# Substitutions in a minibinder against a TIGR00156 family protein

A phenylalanine stood out on the strands of the target site, among isoleucines, lysines and other polar side chains. The target was a TIGR00156 family protein from Pseudomonadota, and the binder was a 68-residue design with two helices joined by a loop. All structures and binding effects here were computed, and none was measured in an experiment.

Target sequence: MLAMKSALLILAASLALTDVGVSQAQYTGPSAQPTLESIADVLKKAKDDQKVILHGYLIKQVSAEKYLFSDGQQEIQVEIDQEDFRGLQIDEKTHLKMIGEVEKDFLQSPEIEVDFLQVLPQ

Starting binder: LEELERELRQLKENQANWRKLVNRAVQAPDRGSPGGKRWIALLAQQLREVTAESDRVDAELGEARKRA

In silico complex, binder last:
Amino acid sequence: MLAMKSALLILAASLALTDVGVSQAQYTGPSAQPTLESIADVLKKAKDDQKVILHGYLIKQVSAEKYLFSDGQQEIQVEIDQEDFRGLQIDEKTHLKMIGEVEKDFLQSPEIEVDFLQVLPQ
Amino acid sequence: LEELERELRQLKENQANWRKLVNRAVQAPDRGSPGGKRWIALLAQQLREVTAESDRVDAELGEARKRA
Repeated sequence: MLAMKSALLILAASLALTDVGVSQAQYTGPSAQPTLESIADVLKKAKDDQKVILHGYLIKQVSAEKYLFSDGQQEIQVEIDQEDFRGLQIDEKTHLKMIGEVEKDFLQSPEIEVDFLQVLPQ
Repeated sequence: LEELERELRQLKENQANWRKLVNRAVQAPDRGSPGGKRWIALLAQQLREVTAESDRVDAELGEARKRA
């Protein structure tokens, strides 16, 4: 009953009432923005909460949960919670696929909040 | 042999994580929007790729076990 009404009400009222502060905490409205697939595109045109998928290396740890990520052309700061490493041994030579969202505050350079890392074969 | 078993476990873990991301995307409020549909398609492609790699390693492991 609730699930079926929620499907219909999500079309009509899903925004308003049901998951304030409890759900994914991300912008969940309509997005016409493409998924960004290069650091250059993130730096040039990314908007807050835009989805990214990138390939590259964590070349330096800059603070407890922040790293410098490079695709060999450009670099961008990323934030990675310790649990997202999942016990993998990752160093600056480990090739990674990275899924995340752009974090861009007013007048700040964009960063990436990482959701998932996958180690790639060399 | 042990290296293949480790690789398969990692691939299965990756597969499970991609499946979680797909499930989240298909339940998101924007799932029907153009952006939501592209995101779902991208994640589904990633899940297919890791599934195919897992199947390949599983078959390779099966062959290695026959030779042991």

## Design 1: Glu7Arg and Asn14Asp

In the binder's first helix, Glu7 had no stable target contact, while Asn14 hydrogen-bonded to target Arg86 and lay against Gln118. The pair was predicted to be beneficial for binding and was carried forward. Arg7 only grazed target Pro121, but Asp14 formed a salt bridge with Arg86, making that charge pairing the likelier cause.

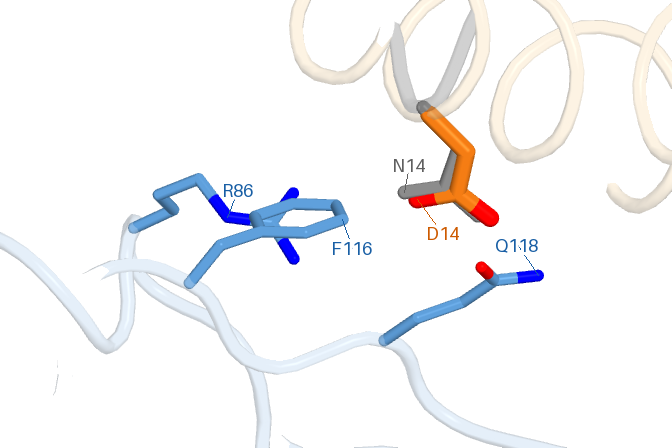
Asn14Asp near target Arg86, Phe116 and Gln118, with the old side chain gray, the new one orange and target residues blue. Dashes in these pictures mark polar contacts in a single prediction; only those that persist from model to model count as bonds in the text.

## Design 2: Asp14Val and Arg38Ala

Binder Asp14 held the new salt bridge, and Arg38, in the second helix, hydrogen-bonded to the backbone of target Ala32. The variant behaved in the model as a severely compromised binder and was dropped. No reliable pose emerged, possibly because neither hydrocarbon side chain could replace those polar links.

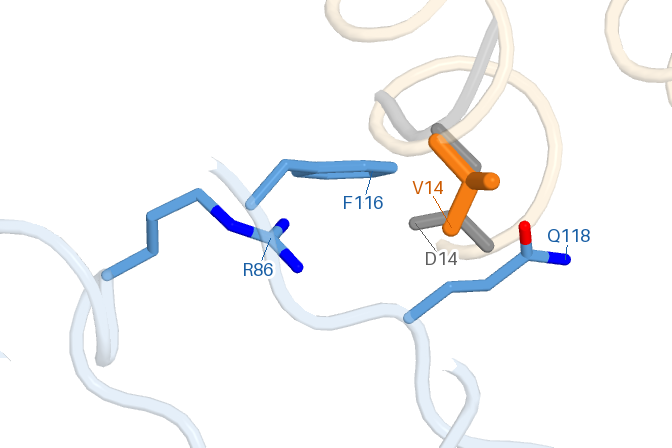
Asp14Val laid onto the earlier pose, with target Arg86, Phe116 and Gln118.

## Design 3: Asp14Val and Trp39Phe

The same replacement of Asp14, the partner of target Arg86, accompanied one at second-helix Trp39, which rested on target Thr35, Lys51 and Ile99. The predicted change in binding was a large decrease, so the running best stood. The binder could not be placed with confidence, and either the missing charge or the smaller ring might have contributed.

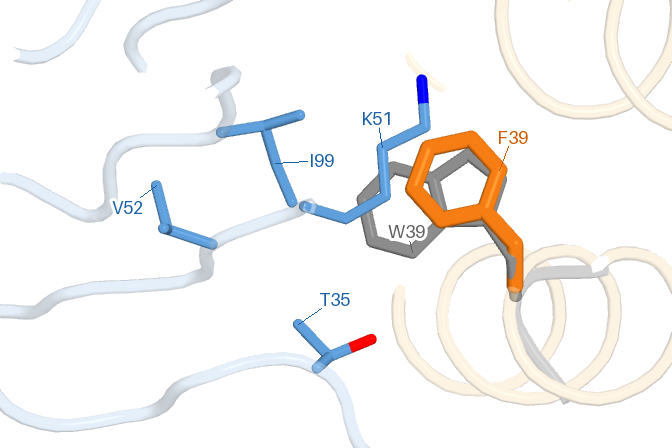
Trp39Phe laid onto the earlier pose, with target Thr35, Lys51, Val52 and Ile99.

## Design 4: Trp39Tyr

Binder Trp39, lying against target Thr35, Lys51 and Ile99, was next changed alone. Modeling suggested that the binder roughly retained its affinity, and the substitution was not adopted. Tyr39 met the same partners, while binder Glu13 gained a salt bridge to target Arg86 and Asp14 reached target Phe116. Tyrosine apparently offered enough aromatic surface for this patch.

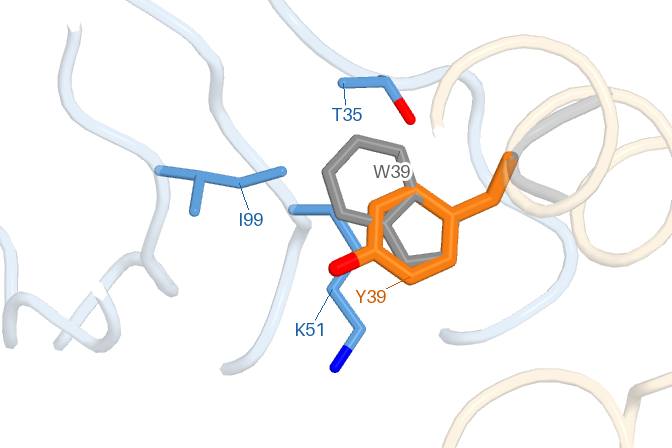
Trp39Tyr with target Thr35, Lys51 and Ile99, the old binder laid onto the new pose.

## Design 5: Asp14Gln and Val50Arg

Binder Asp14 contacted target Arg86 and Gln118, and second-helix Val50 just brushed Gln118. With both substitutions, predicted binding went down sharply, and neither was kept. No trustworthy pose was found. Glutamine lacked the negative charge, and arginine may have crowded the same region.

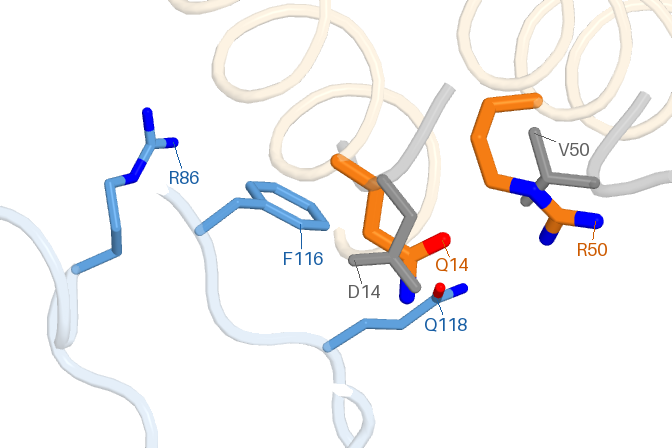
Asp14Gln and Val50Arg with target Arg86, Phe116 and Gln118.

## Design 6: Trp18Tyr

Trp18, in the binder's first helix, covered target Lys97, Ile99 and Phe116 and hydrogen-bonded to Gln118. The substitution was computed to benefit binding and gave the new running best. Tyr18 left Lys97 but packed against Gln118 and kept the other contacts. Binder Asp14 also reached target Phe116, and Leu21 reached target Ile99, suggesting that the smaller ring let its neighbors settle closer.

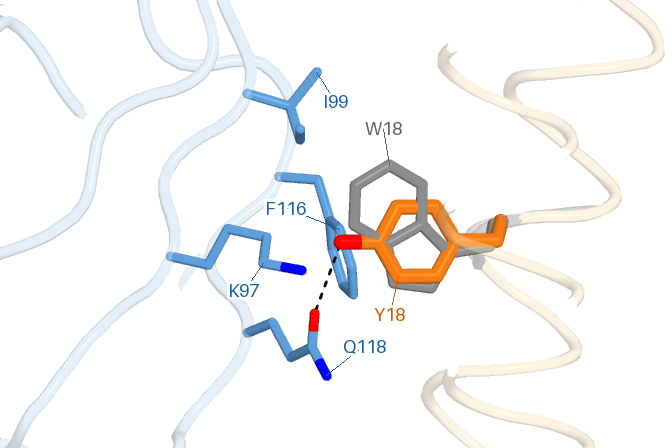
Trp18Tyr with target Lys97, Ile99, Phe116 and Gln118, the old binder laid onto the new pose.

## Design 7: Tyr18Trp and Leu21Phe

Binder Tyr18 and Leu21, a helical turn apart, shared target Ile99 and Phe116, with Tyr18 also bonded to Gln118. The variant behaved computationally as an improved binder and became the running best. Trp18 regained target Lys97, and Phe21 extended to target Asp115, although binder Arg24 lost its salt bridge there. In the second helix, Trp39 picked up target Val52 and Leu43 picked up Ile99. Only Phe21 distinguished this sequence from design 1, so the broader ring probably explained the advance over that design.

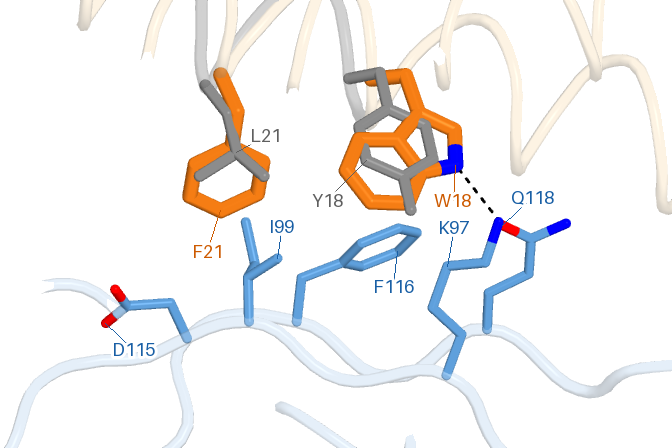
Tyr18Trp and Leu21Phe with target Lys97, Ile99, Asp115, Phe116 and Gln118.

## Design 8: Asp14Leu and Gln46Asp

In the running best, Asp14 was now modeled only against target Gln118. Second-helix Gln46 lay on target Ile53 and Lys97, hydrogen-bonding to the lysine. The computed effect on binding was a steep decrease, and the pair was discarded. Without a dependable pose, the loss of one acid could not be weighed against the arrival of another, short one at position 46.

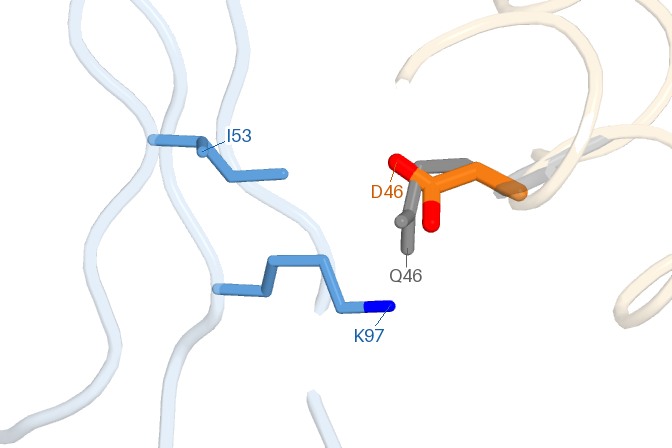
Gln46Asp laid onto the earlier pose, with target Ile53 and Lys97.

## Design 9: Asn17Ala, Trp39Phe and Gln46Ser

First-helix Asn17 touched target Phe116, Trp39 spanned target Thr35, Lys51, Val52 and Ile99, and Gln46 met target Ile53 and Lys97. Modeling suggested that the binder lost much of its affinity, leaving the running best unchanged. The pose moved, and Phe39 traded Val52 and Ile99 for Ile53, while binder Phe21 left target Asp115. Ala17 still touched Phe116, and Ser46 kept only the hydrogen bond. Shrinking three side chains together may have unseated the helices.

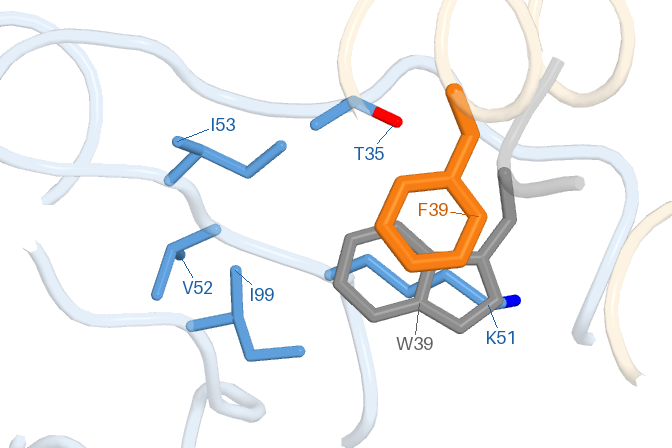
Trp39Phe with target Thr35, Lys51, Val52, Ile53 and Ile99.

## Design 10: Phe21Leu and Arg38Met

Binder Phe21 covered target Ile99, Asp115 and Phe116, and Arg38 formed a salt bridge with target Glu37. Expected binding fell a long way, and the variant was set aside. Leu21 retained only Phe116, Met38 found no lasting partner, and binder Trp39, Leu43 and Glu49 also lost contacts. Thinner packing and the missing charge were both plausible causes.

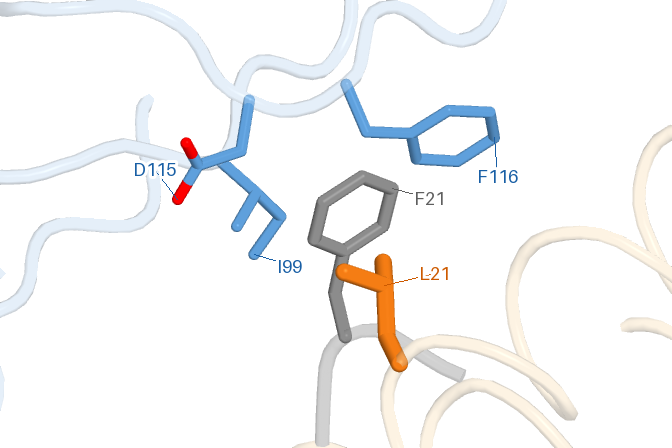
Phe21Leu with target Ile99, Asp115 and Phe116.

## Design 11: Gln10Leu, Asn17Phe and Trp18Phe

Along the first helix, Gln10 skimmed target Arg86 and Leu88, Asn17 met target Phe116, and Trp18 lay across the strands, bonded to target Gln118. The set was predicted to be highly detrimental to binding and was not retained. The pose was unresolved. Phe18 could not donate the hydrogen bond, and Phe17 may have been too bulky, but neither was tested alone.

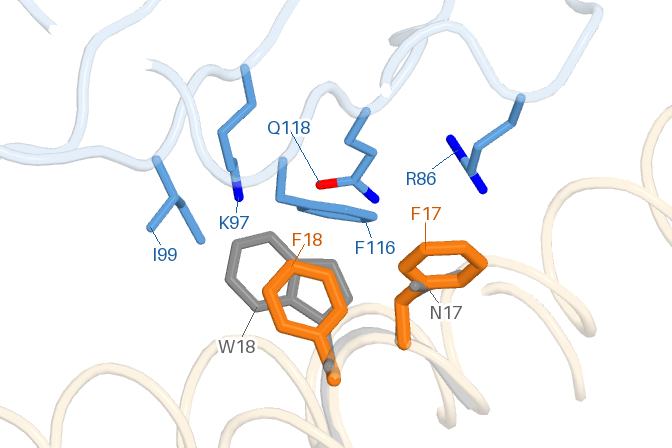
Trp18Phe and Asn17Phe with target Arg86, Lys97, Ile99, Phe116 and Gln118.

## Design 12: Gly35Ala

Gly35, near the start of the binder's second helix, made glancing contact with target Gln33. The modeled variant was about equivalent to the running best, so glycine stayed. Ala35 lightly touched target Gln33 and Pro34, suggesting room for a methyl group but little to gain from it.

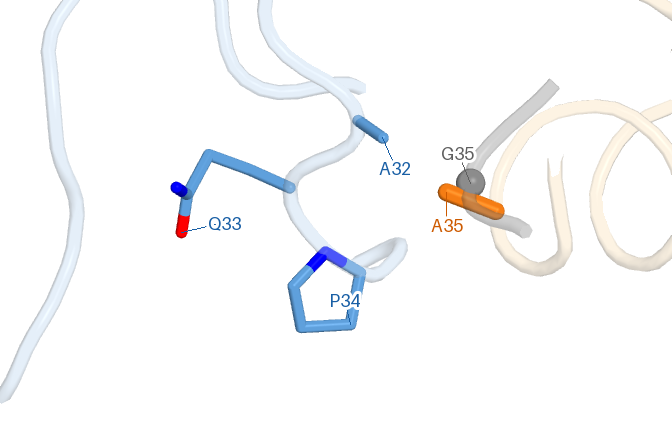
Gly35Ala with target Ala32, Gln33 and Pro34.

## Design 13: Asp30Gln and Trp39Gln

Asp30, in the binder's loop, had no persistent partner, whereas Trp39 covered target Thr35, Lys51, Val52 and Ile99. The prediction was a large decrease in binding, and both substitutions were dropped. In a displaced pose, Gln30 reached target Ala32, but Gln39 scarcely met Thr35 and Lys51. A flexible polar side chain was probably a poor replacement for the broad ring.

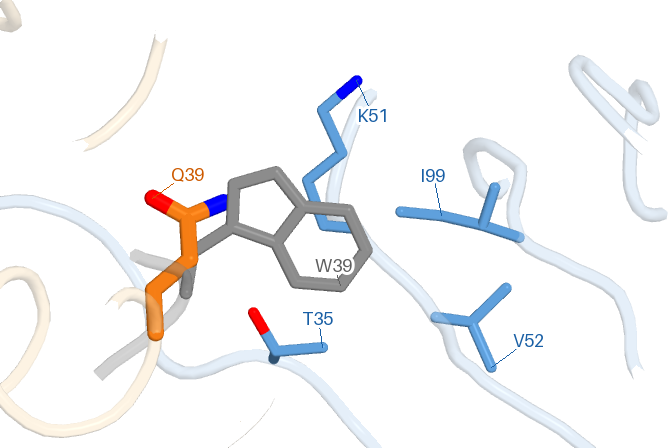
Trp39Gln with target Thr35, Lys51, Val52 and Ile99.

## Design 14: Phe21Trp, Val26Lys and Gln46Ser

Binder Phe21 lay on target Ile99, Asp115 and Phe116, first-helix Val26 had no regular contact, and Gln46 engaged target Ile53 and Lys97. Modeling suggested that the binder gained affinity, and all three substitutions were carried forward. Trp21 kept the same partners, Lys26 remained free, and Ser46 held only the hydrogen bond to Lys97, while binder Trp39 added target Ile53. The larger ring at position 21 may have helped, though its share was not isolated. Ser46, also present in design 9, was evidently tolerable here.

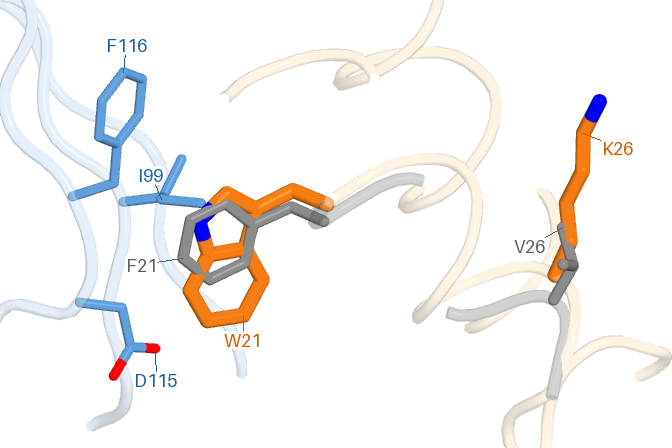
Phe21Trp and Val26Lys with target Ile99, Asp115 and Phe116.

## Design 15: Asp14Ala, Asn17Phe and Leu42Tyr

Binder Asp14 again bridged to target Arg86, Asn17 touched target Phe116, and second-helix Leu42 rested on target Thr35 and Glu37. Predicted binding dropped steeply, and the running best stood. No credible placement emerged, perhaps because the charge was removed while two bulky rings were added.

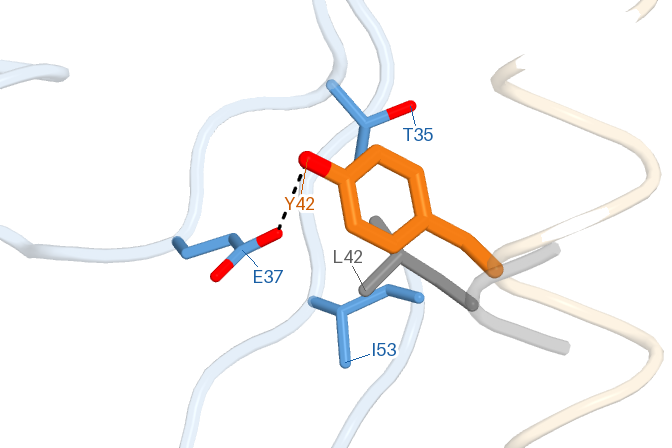
Leu42Tyr with target Thr35, Glu37 and Ile53.

## Design 16: Gln10Arg and Leu42Tyr

Binder Gln10 grazed target Leu88, and Leu42 sat against target Thr35 and Glu37. The pair was computed to be strongly detrimental to binding and was rejected. Arg10 brushed target Leu88 and Val119, while Tyr42 kept its partners and added a hydrogen bond to Glu37. These contacts did not explain the loss.

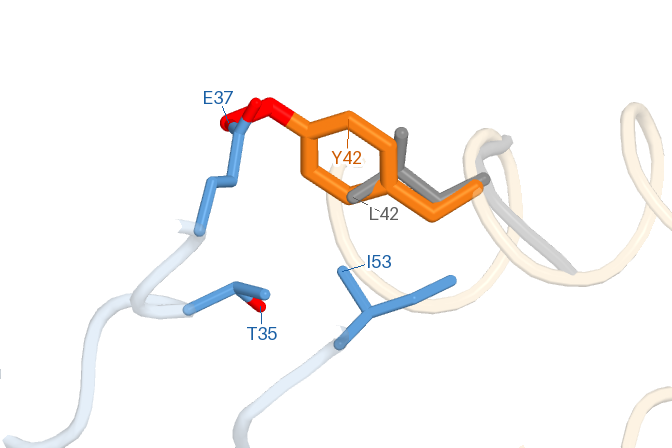
Leu42Tyr with target Thr35, Glu37 and Ile53, the old binder laid onto the new pose.

## Design 17: Pro29Trp, Pro34Val and Ser46Glu

In the binder, loop Pro29 and second-helix Pro34 lightly touched target Pro30 and Ala32, respectively, and Ser46 hydrogen-bonded to target Lys97. The variant behaved in the model as a compromised binder and was not kept. Trp29 had no stable contact, Val34 skimmed target Ser31, and Glu46 packed against target Ile53 and Lys97, forming a salt bridge with the latter. Removing the prolines may have loosened the turn enough to outweigh that bridge.

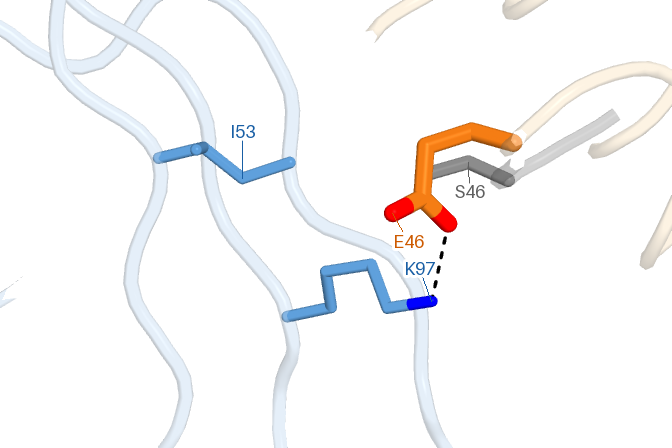
Ser46Glu with target Ile53 and Lys97.

## The final design and what the target favored

Design 14 was the overall best, predicted to bind far better than the start and with a confidently modeled interface. It carried Glu7Arg, Asn14Asp, Leu21Trp, Val26Lys and Gln46Ser.

Final binder: LEELERRLRQLKEDQANWRKWVNRAKQAPDRGSPGGKRWIALLAQSLREVTAESDRVDAELGEARKRA

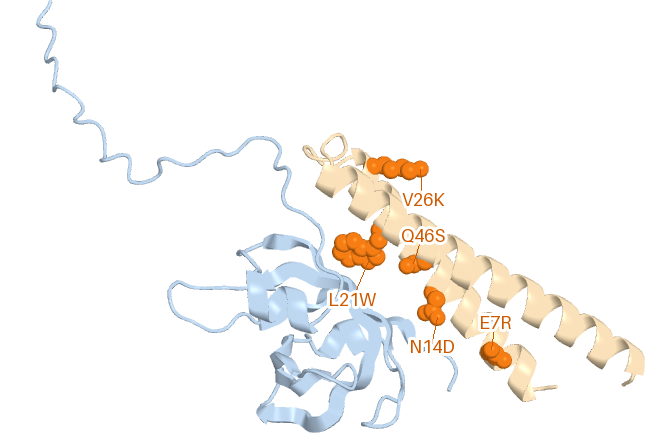
The whole final complex, with the target pale blue, the binder pale orange and side chains that differ from the start as orange spheres.

The predictions favored broad aromatic cover of the target strands around Ile99 and Phe116. Binder position 18 suited tryptophan or tyrosine, both able to hydrogen-bond to target Gln118, and position 21 suited phenylalanine or tryptophan over leucine. Position 39 suited tryptophan against target Thr35, Lys51 and Ile99, with tyrosine about equal where tested.

Around this core, the favored binder paired Asp14 with target Arg86, Arg38 with target Glu37, and Ser46 and Glu49 with target Lys97, while Asn17, Leu42 and Leu43 supplied packing. The predictions disfavored designs that removed Asp14 or Arg38, put phenylalanine or glutamine at position 39, placed bulky rings at 17 or 42, or replaced both prolines around the turn. Each of those warnings came from combined substitutions, so none could be pinned on a single residue.